A phenylalanine on one of the target's helices lies in the middle of this binding site, where two nanobody loops, CDR2 and CDR3, meet over its ring. The target is a NIPSNAP domain-containing protein from a Chloroflexota bacterium. Every structure here, and every effect on binding, is predicted by computation rather than measured.

The target sequence: MAIVHRRTFFGKPGEGDKIIALLKQGEKLFIKFGMKYKARILSDYNSGRTDRIIWEWEVSSLGQLDADMEKAMKDPKAGAEFGAWFGKLTPLITHAEVDNLAVK

The starting nanobody: QVQLQESGGGLVQAGGSLRLSCAASGSLSSFNSVGWYRQAPGKLRELVAAIYFGVVIKYADSVKGRFTISRDNAKNTVYLQMNSLKAEDTAVYYCNAGRIFMSSDQQYWGQGTQVTVSS

A model of the two together, with the target as the first chain:
């Protein structure tokens, strides 16, 4: 059974393109430290929410996701790089929401 | 479930110092983000200081050089040392801890501690 871990970033006005660029950098960063998933970055298409950006990861289990993060964090470079990247993301958004969705 | 409790707030004269503490009821080692936020009356809650992914420290420009965040995992406590306090630092200060980019993106907030800086 596949699970889609979806994170929706609610961007500040006009920040959507910067968020997309940063998520593309983040995808490479997370893969570098062993968090490689079938992934998509989605933006609004004619729904009036142009700065809402969605990042989806397809995982085999939620436990896989947690175990992969714990393993990544054993390398001290991961914390430094994730933290620097995340520090660039947080000023561009008001908040984020997470959904875990089963693929039927 | 984790509970966070702030302490160390109070009334202090401008130029003075306070140290805030945030004690966790559970292990802070399970969180990859900890931080301090503040909210003054009529204003939005704002980041003061955070430790991201255990190592990257971020400060608001308004407090850089005056405030220091630290973490003691053995004591399950996060600290905020506040020096050279100004009237503008008057706010309720909230501790925050979170699990970022994990299966459950839970964040936990303390109830807040009041800091009042008198002139």
């Amino acid at each position: 059974m596949a699970i889609v871990h979806r994170r929706t970033f609610f961007g500040k006005p006009g920040e959507g393109d910067k968020i997309i660029a940063l998520l593309k950098q983040g995808e490479k960063l997370f893969i570098k430290f062993g968090m490689k998933y079938k992934a998509r970055i989605l933006s609004d298409y004619n729904s009036g929410r142009t700065d809402r950006i969605i990042w989806e990861w397809e995982v085999s289990s939620l436990g896989q996701l947690d175990a992969d993060m714990e393993k990544a964090m054993k390398d001290p470079k991961a914390g430094a790089e994730f933290g620097a990247w995340f520090g660039k993301l947080t000023p561009l958004i008001t908040h984020a929401e997470v959904d875990n969705l089963a693929v039927k | 479930q984790v509970q966070l409790q702030e302490s160390g707030g109070g009334l202090v004269q401008a130029g003075g110092s306070l140290r805030l503490s945030c004690a966790a009821s559970g292990s802070l080692s399970s969180f990859n983000s900890v931080g301090w936020y503040r909210q003054a009356p009529g204003k939005l809650r704002e980041l003061v200081a955070a430790i991201y992914f255990g190592v990257v420290i971020k400060y608001a420009d308004s407090v850089k050089g005056r405030f220091t965040i630290s973490r003691d995992n053995a004591k399950n406590t996060v600290y905020l040392q506040m020096n050279s306090l100004k009237a503008e630092d008057t706010a309720v200060y909230y501790c925050n801890a979170g699990r970022i980019f994990m299966s459950s993106d839970q964040q936990y907030w303390g109830q807040g501690t009041q800091v009042t800086v008198s002139s």

Numbering runs sequentially along each chain, without an antibody scheme. That central ring is the target's Phe86, touched by the binder's Tyr52, Phe53, Ile100 and Phe101. Each trial makes swaps in the binder and is compared with the working design, the best so far.

## Trial 1

What happens when R99N/F101Q puts two amides in CDR3? The predicted loss is large. Arg99 had a salt bridge to the target's Asp66, and Phe101 lay among the target's Arg7, Phe9, Phe30, Trp55, Trp57, Trp85 and Phe86. The variant has no reliable pose, but a polar glutamine seems ill suited to such aromatic surroundings.

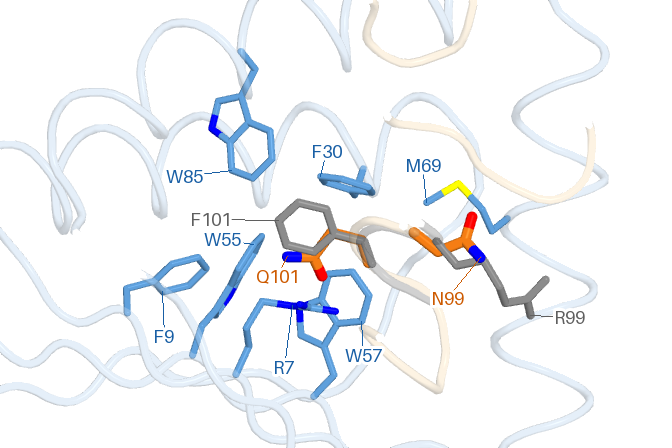
F101Q/R99N near the target's Arg7, Phe30 and Trp85, with old side chains gray, new ones orange and target residues blue. The close-ups each come from a single predicted structure, whose polar contacts are dashed; the discussion ignores those that don't recur across predictions.

## Trial 2

How does V56S/M102K fare? Predicted affinity decreases. Serine keeps valine's contact with the target's Gly83 but loses Ala80, while lysine keeps methionine's contact with the target's Met69 but loses Asp66. Thinner packing at either position could be responsible.

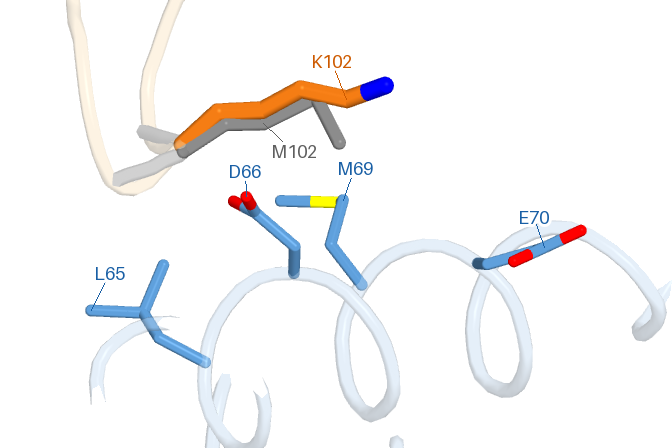
M102K beside the target's Asp66, Met69 and Glu70.

## Trial 3

What about F53Y/F101V? Predicted affinity decreases sharply, and no dependable pose emerges. Phe53 covered the target from Met69 and Met73 across to Phe86, a nonpolar patch where an added hydroxyl may be unwelcome. Valine stays hydrophobic but probably cannot fill the space Phe101 occupied.

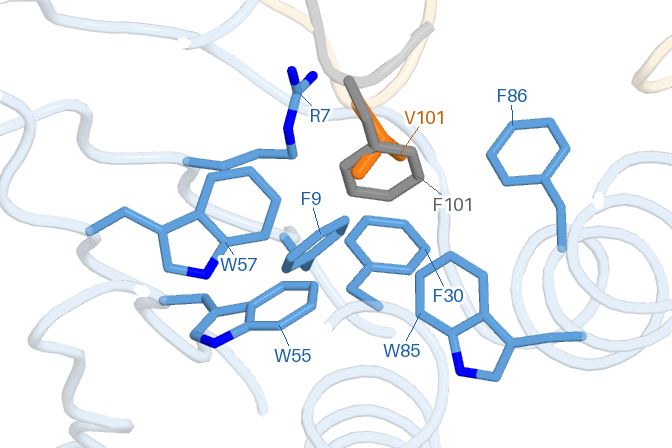
F101V among the target's Phe9, Phe30, Trp85 and Phe86.

## Trial 4

What do the longer side chains of G54Q/M102R bring? They give a predicted gain and enter the working design. Gln54 grazes the target's Met73, where glycine had no steady contact. Arg102 gives up methionine's packing on the target's Asp66, keeps Met69, and adds a salt bridge to Glu70 and a backbone hydrogen bond to Arg7. These polar links may outweigh some packing lost by the binder's Phe53 and Phe101, though neither swap is tested alone.

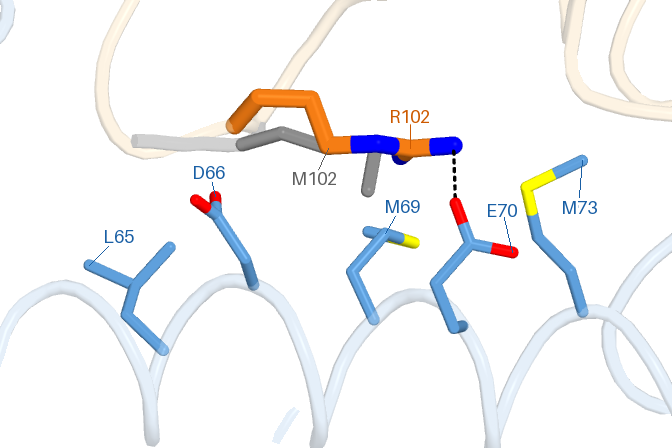
M102R beside the target's Asp66, Met69 and Glu70.

## Trial 5

Can the interface take the charges of V56D/F101K? The result is a large predicted loss, with no trustworthy pose. Val56 rested on the target's Ala80, Gly83 and Ala84, and Phe101 on its Arg7, Phe30, Trp85 and Phe86. Burying charge in either place is probably costly, and the target's Arg7 could repel a lysine.

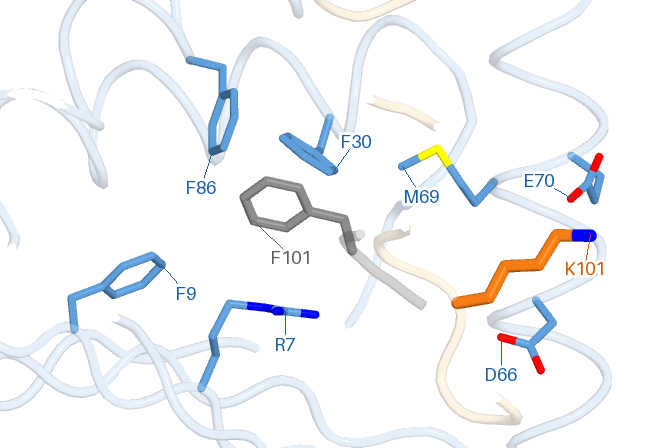
F101K, laid onto the earlier design's pose, near the target's Arg7, Phe30 and Phe86.

## Trial 6

Where does S30G/S103L lead? Predicted affinity decreases. Ser30 only brushed the target's Met73, and glycine loses that touch. Ser103 packed on the target's Leu62 and hydrogen-bonded to Asp66 and, through backbone, Asn100. Leucine merely leans on Asp66, so the missing bonds are the likelier cause.

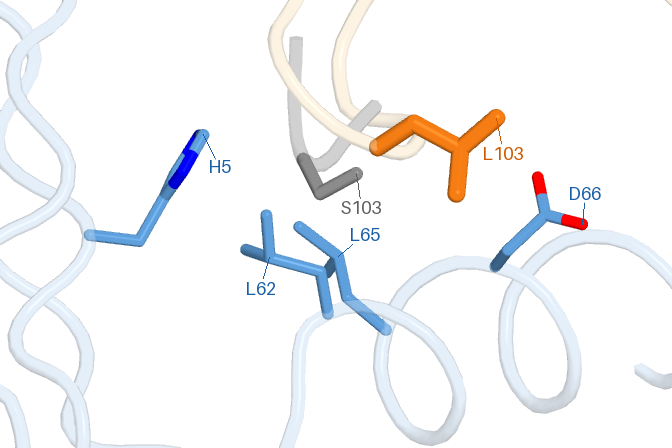
S103L near the target's His5, Leu62 and Asp66.

## Trial 7

How much does Y52L/D105E matter? It brings a large predicted loss. Glu105 preserves aspartate's salt bridge to the target's Arg7, while Leu52 holds the target's Phe86 but loses tyrosine's contact with Gly87. The binder's Arg102 also drops its backbone hydrogen bond. These are modest changes for such an outcome, though a flat ring may cover this helix better than a branched chain.

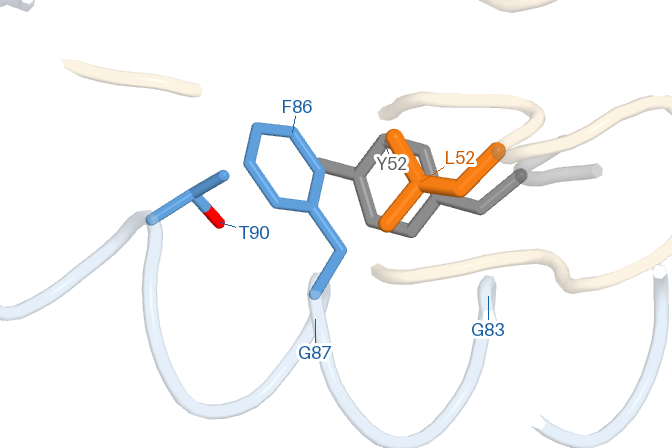
Y52L against the target's Phe86, Gly87 and Thr90.

## Trial 8

What does S30T/N32F do in CDR1? Predicted affinity decreases. Both positions leave the target's Met73, Thr30 for Glu70 and Phe32 for Phe86. The pose shifts, and although new contacts form, the binder's Tyr52, Phe53 and Val55 each lose some packing. The added bulk may be displacing CDR2.

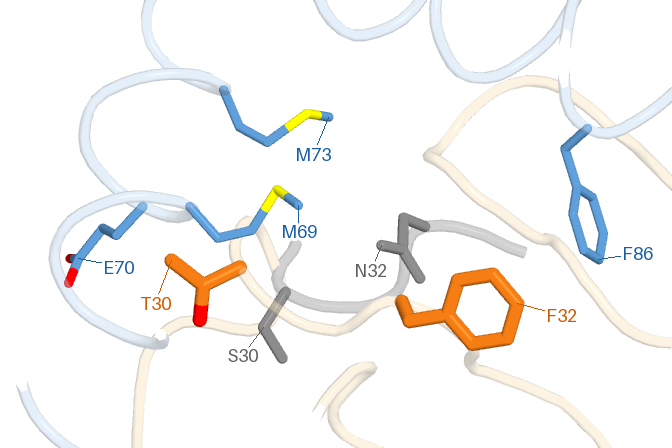
N32F/S30T near the target's Glu70, Met73 and Phe86.

## Trial 9

Both swaps in F101Y/R102K look conservative, but are they? Together they cause a large predicted loss and leave the pose uncertain. Tyrosine brings a hydroxyl into the largely nonpolar pocket that held Phe101. Lysine keeps the charge but lacks the broad guanidinium group that paired with the target's Glu70. Either could contribute.

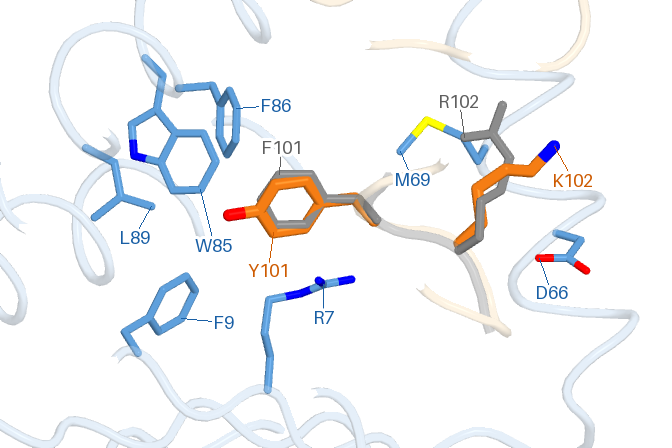
F101Y/R102K near the target's Arg7, Asp66, Trp85 and Phe86.

## Trial 10

What follows from N32R/I100T? Predicted affinity decreases steeply, with no convincing pose to inspect. Asn32 lay against the target's Met73 and Ile100 against its Phe86. A long charged chain and a small polar one may both be poor partners for that hydrophobic surface.

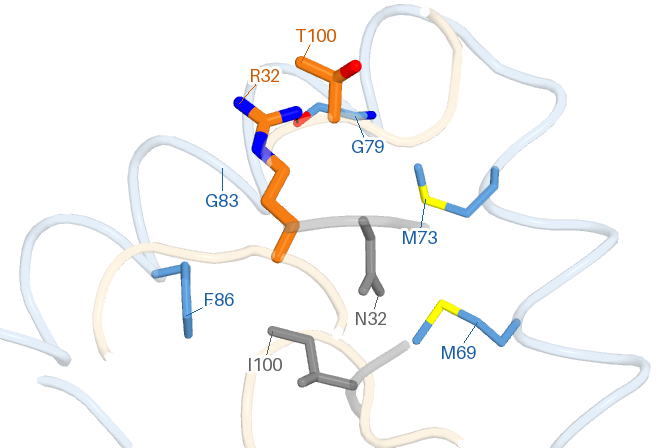
N32R/I100T near the target's Met69, Met73 and Phe86.

## Trial 11

And V55R/S103T? The pair gives a predicted loss. Arg55 keeps valine's contact with the target's Gly79 but trades Ala80 for Pro76. Thr103 retains serine's hydrogen bonds and adds one to the backbone of the target's Leu62. The contacts do not readily explain the outcome.

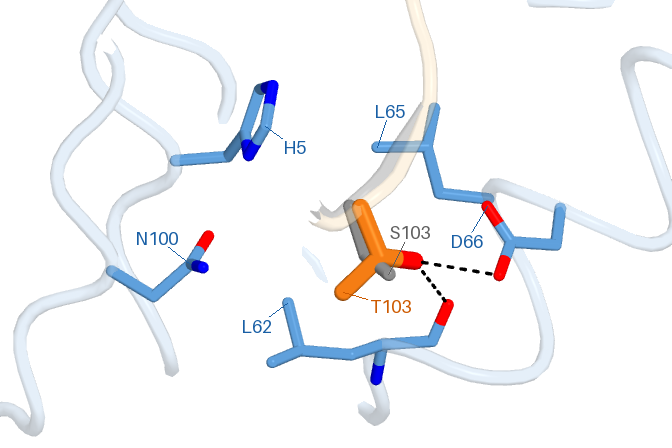
S103T among the target's Leu62, Asp66 and Asn100.

## Trial 12

What if F31L/R102M brings methionine back? Predicted affinity decreases. Leu31 loses phenylalanine's faint touch on the target's Met73. Met102 keeps the backbone bond to the target's Arg7 and packs on Asp66 and Met69, but cannot form a salt bridge with Glu70. That fits a useful role for arginine, without isolating it.

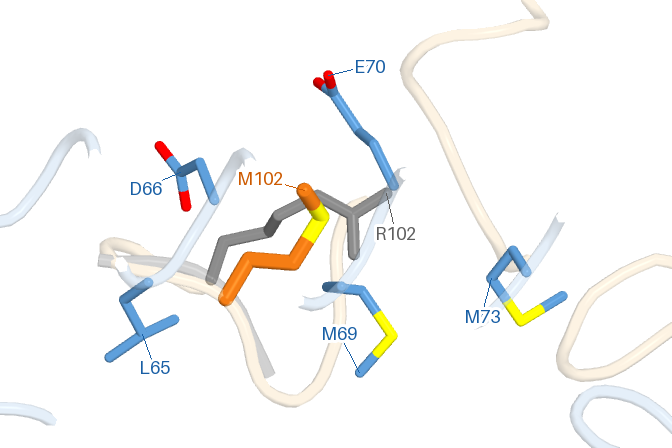
R102M beside the target's Asp66, Met69 and Glu70.

## Trial 13

How does K58E/R102F compare? It comes out as a predicted loss. Lys58 donated a hydrogen bond to the backbone of the target's Gly87, which glutamate cannot do, and Glu58 only skims Thr90. Phe102 spreads over the target's Asp66, Met69, Glu70 and Met73 but gives up arginine's salt bridge. Broader packing apparently fails to repay the lost polar links.

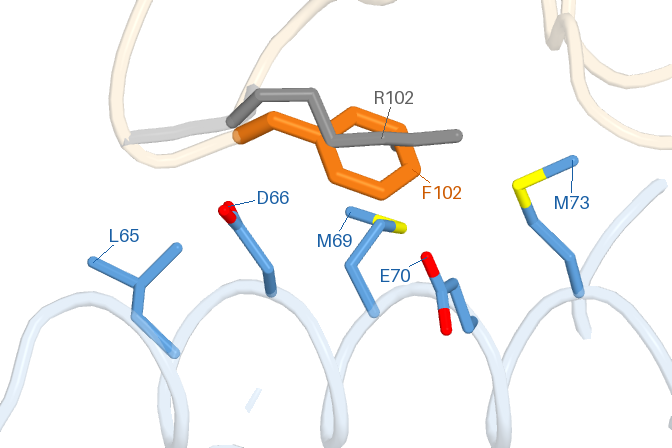
R102F against the target's Asp66, Met69, Glu70 and Met73.

## Trial 14

What does L28I/I100P change? Predicted affinity holds about level, and the working design stays as it is. Position 28 has no steady contact either way, and proline packs on the target's Phe86 as isoleucine did, suggesting that another nonpolar shape can serve there. Elsewhere, the binder's Tyr52 gains a hydrogen bond to the target's Thr90, while Arg102 loses its backbone bond.

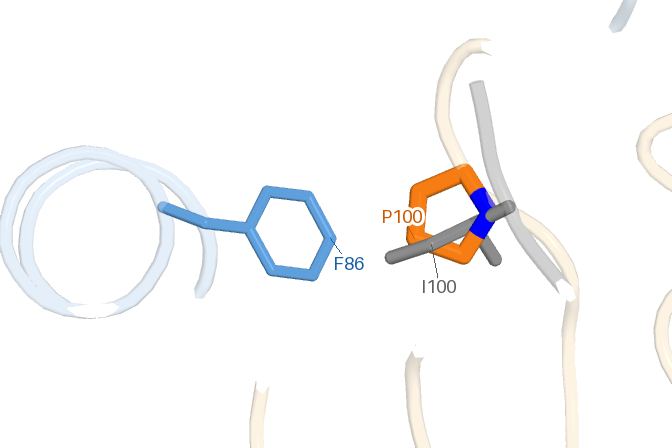
I100P beside the target's Phe86.

## Trial 15

What comes of S104T/Q107E? Predicted affinity increases, and both swaps join the working design. Neither old residue had a steady contact; now Thr104 just reaches the target's Asn100, while Glu107 stays clear. The binder's Tyr52 hydrogen-bonds to the target's Thr90, but that bond also appeared in trial 14 without benefit, so the explanation is incomplete.

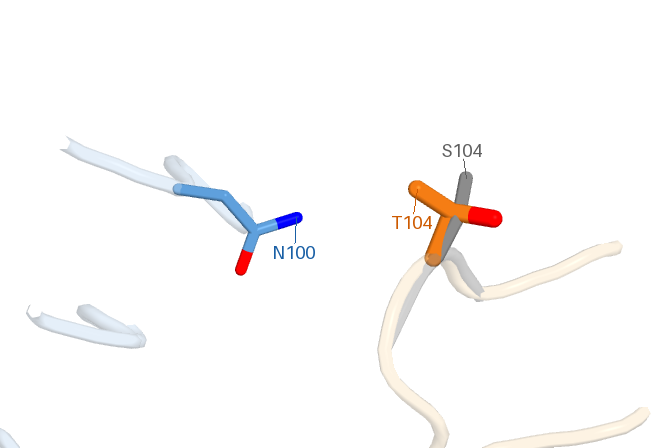
S104T near the target's Asn100.

## Trial 16

How does CDR2 respond to V56G/I57L? There is a predicted loss. Position 57 stays off the target, but Gly56 merely grazes the target's Gly79 and Gly83, where valine covered Ala80, Gly83 and Ala84. Tyr52 also loses its hydrogen bond. As with serine earlier, a smaller residue at 56 seems to leave the helix poorly covered.

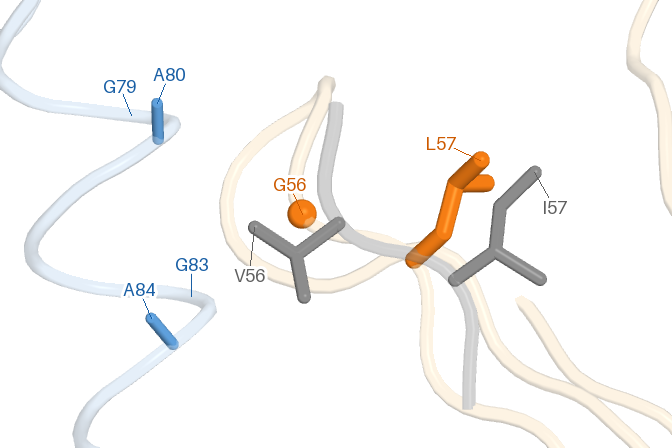
V56G/I57L near the target's Gly79, Ala80, Gly83 and Ala84.

## Trial 17

What is the effect of Y52I/T104L? Predicted affinity decreases greatly. Leu104 brushes the target's Asn100 just as threonine did. Ile52 keeps the target's Phe86 but loses both the packing on Gly87 and the hydrogen bond to Thr90. Together with trial 7, this points to tyrosine's ring and reach as important.

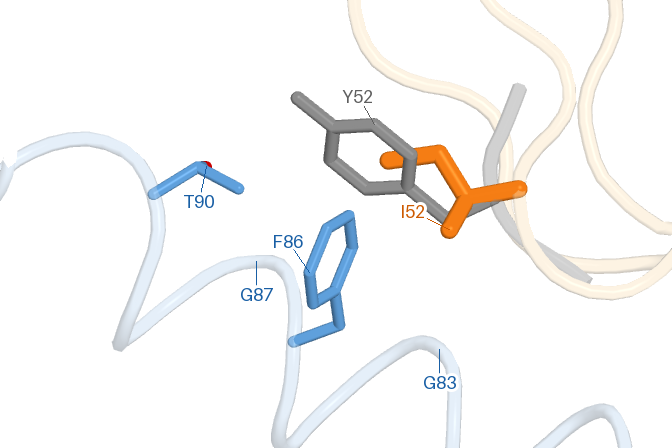
Y52I against the target's Phe86, Gly87 and Thr90.

## Trial 18

Does I57T/G98K make a difference? It yields a predicted gain, and the working design takes both swaps. Neither position touches the target steadily before or after, so contacts offer no explanation. An effect on the binder's own loop shape is possible.

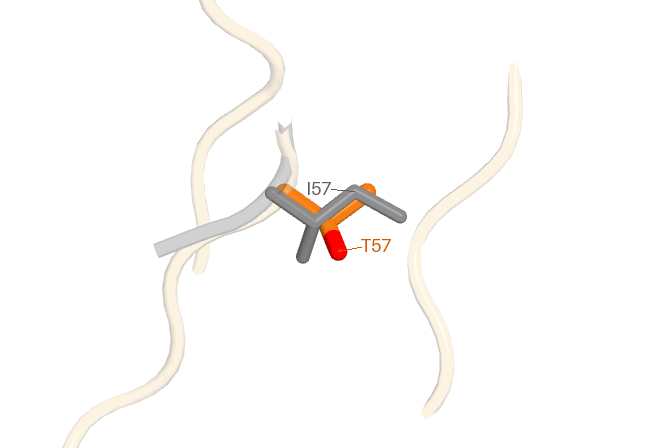
I57T, with no target residue close enough to be drawn.

## Trial 19

What happens with S33P/F101L? The predicted loss is large. Proline loses serine's light touch on the target's Phe86. Leu101 retains only the target's Arg7, giving up Phe30, Trp85 and Phe86, and the binder's Tyr52 and Val56 lose packing too. Hydrophobicity alone seems insufficient at 101, although proline may also distort CDR1.

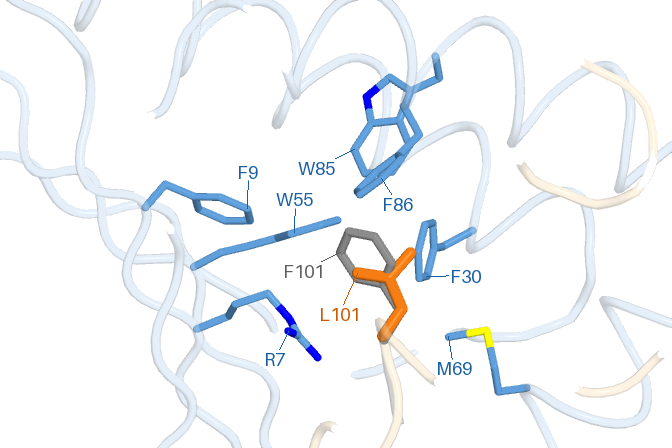
F101L near the target's Arg7, Phe30, Trp85 and Phe86.

## What the target asks of a binder

The best design comes from trial 18 and carries G54Q/I57T/G98K/M102R/S104T/Q107E. It has a confidently modelled interface and a large predicted gain over the start.

Its sequence: QVQLQESGGGLVQAGGSLRLSCAASGSLSSFNSVGWYRQAPGKLRELVAAIYFQVVTKYADSVKGRFTISRDNAKNTVYLQMNSLKAEDTAVYYCNAKRIFRSTDQEYWGQGTQVTVSS

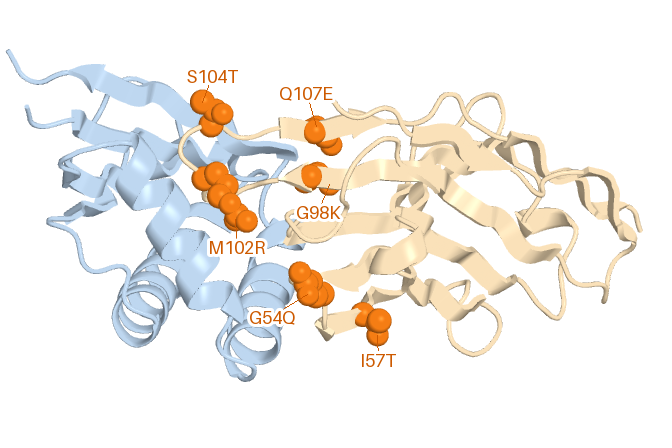
The final complex, with the target pale blue, the binder pale orange and side chains that differ from the start as orange spheres.

The predictions favor an aromatic core around the target's Phe86, made of the binder's Tyr52, Phe53 and Phe101. Every trial replacing one of these brings a large predicted loss, though always alongside another swap. Around them, the binder's Val55 and Val56 cover the target's small residues Gly79, Ala80 and Gly83, and position 100 accepts nonpolar isoleucine or proline.

At the edges, the predictions favor matched polar groups: the binder's Lys58 donating to the backbone of the target's Gly87, its small Ser103 bonding to the target's Asp66 and Asn100, and its Asp105 pairing with the target's Arg7. Arginine appears preferable at 102, where it packs on the target's Met69 and makes a backbone bond to Arg7, although its salt bridge to Glu70 is absent from the final model.

They disfavor charge, added hydroxyls or smaller side chains in the aromatic core, a shrunken residue at 56 and extra bulk at 32. The predicted gains all come from leaving that core in place and changing the residues around it, some of which make no steady contact with the target.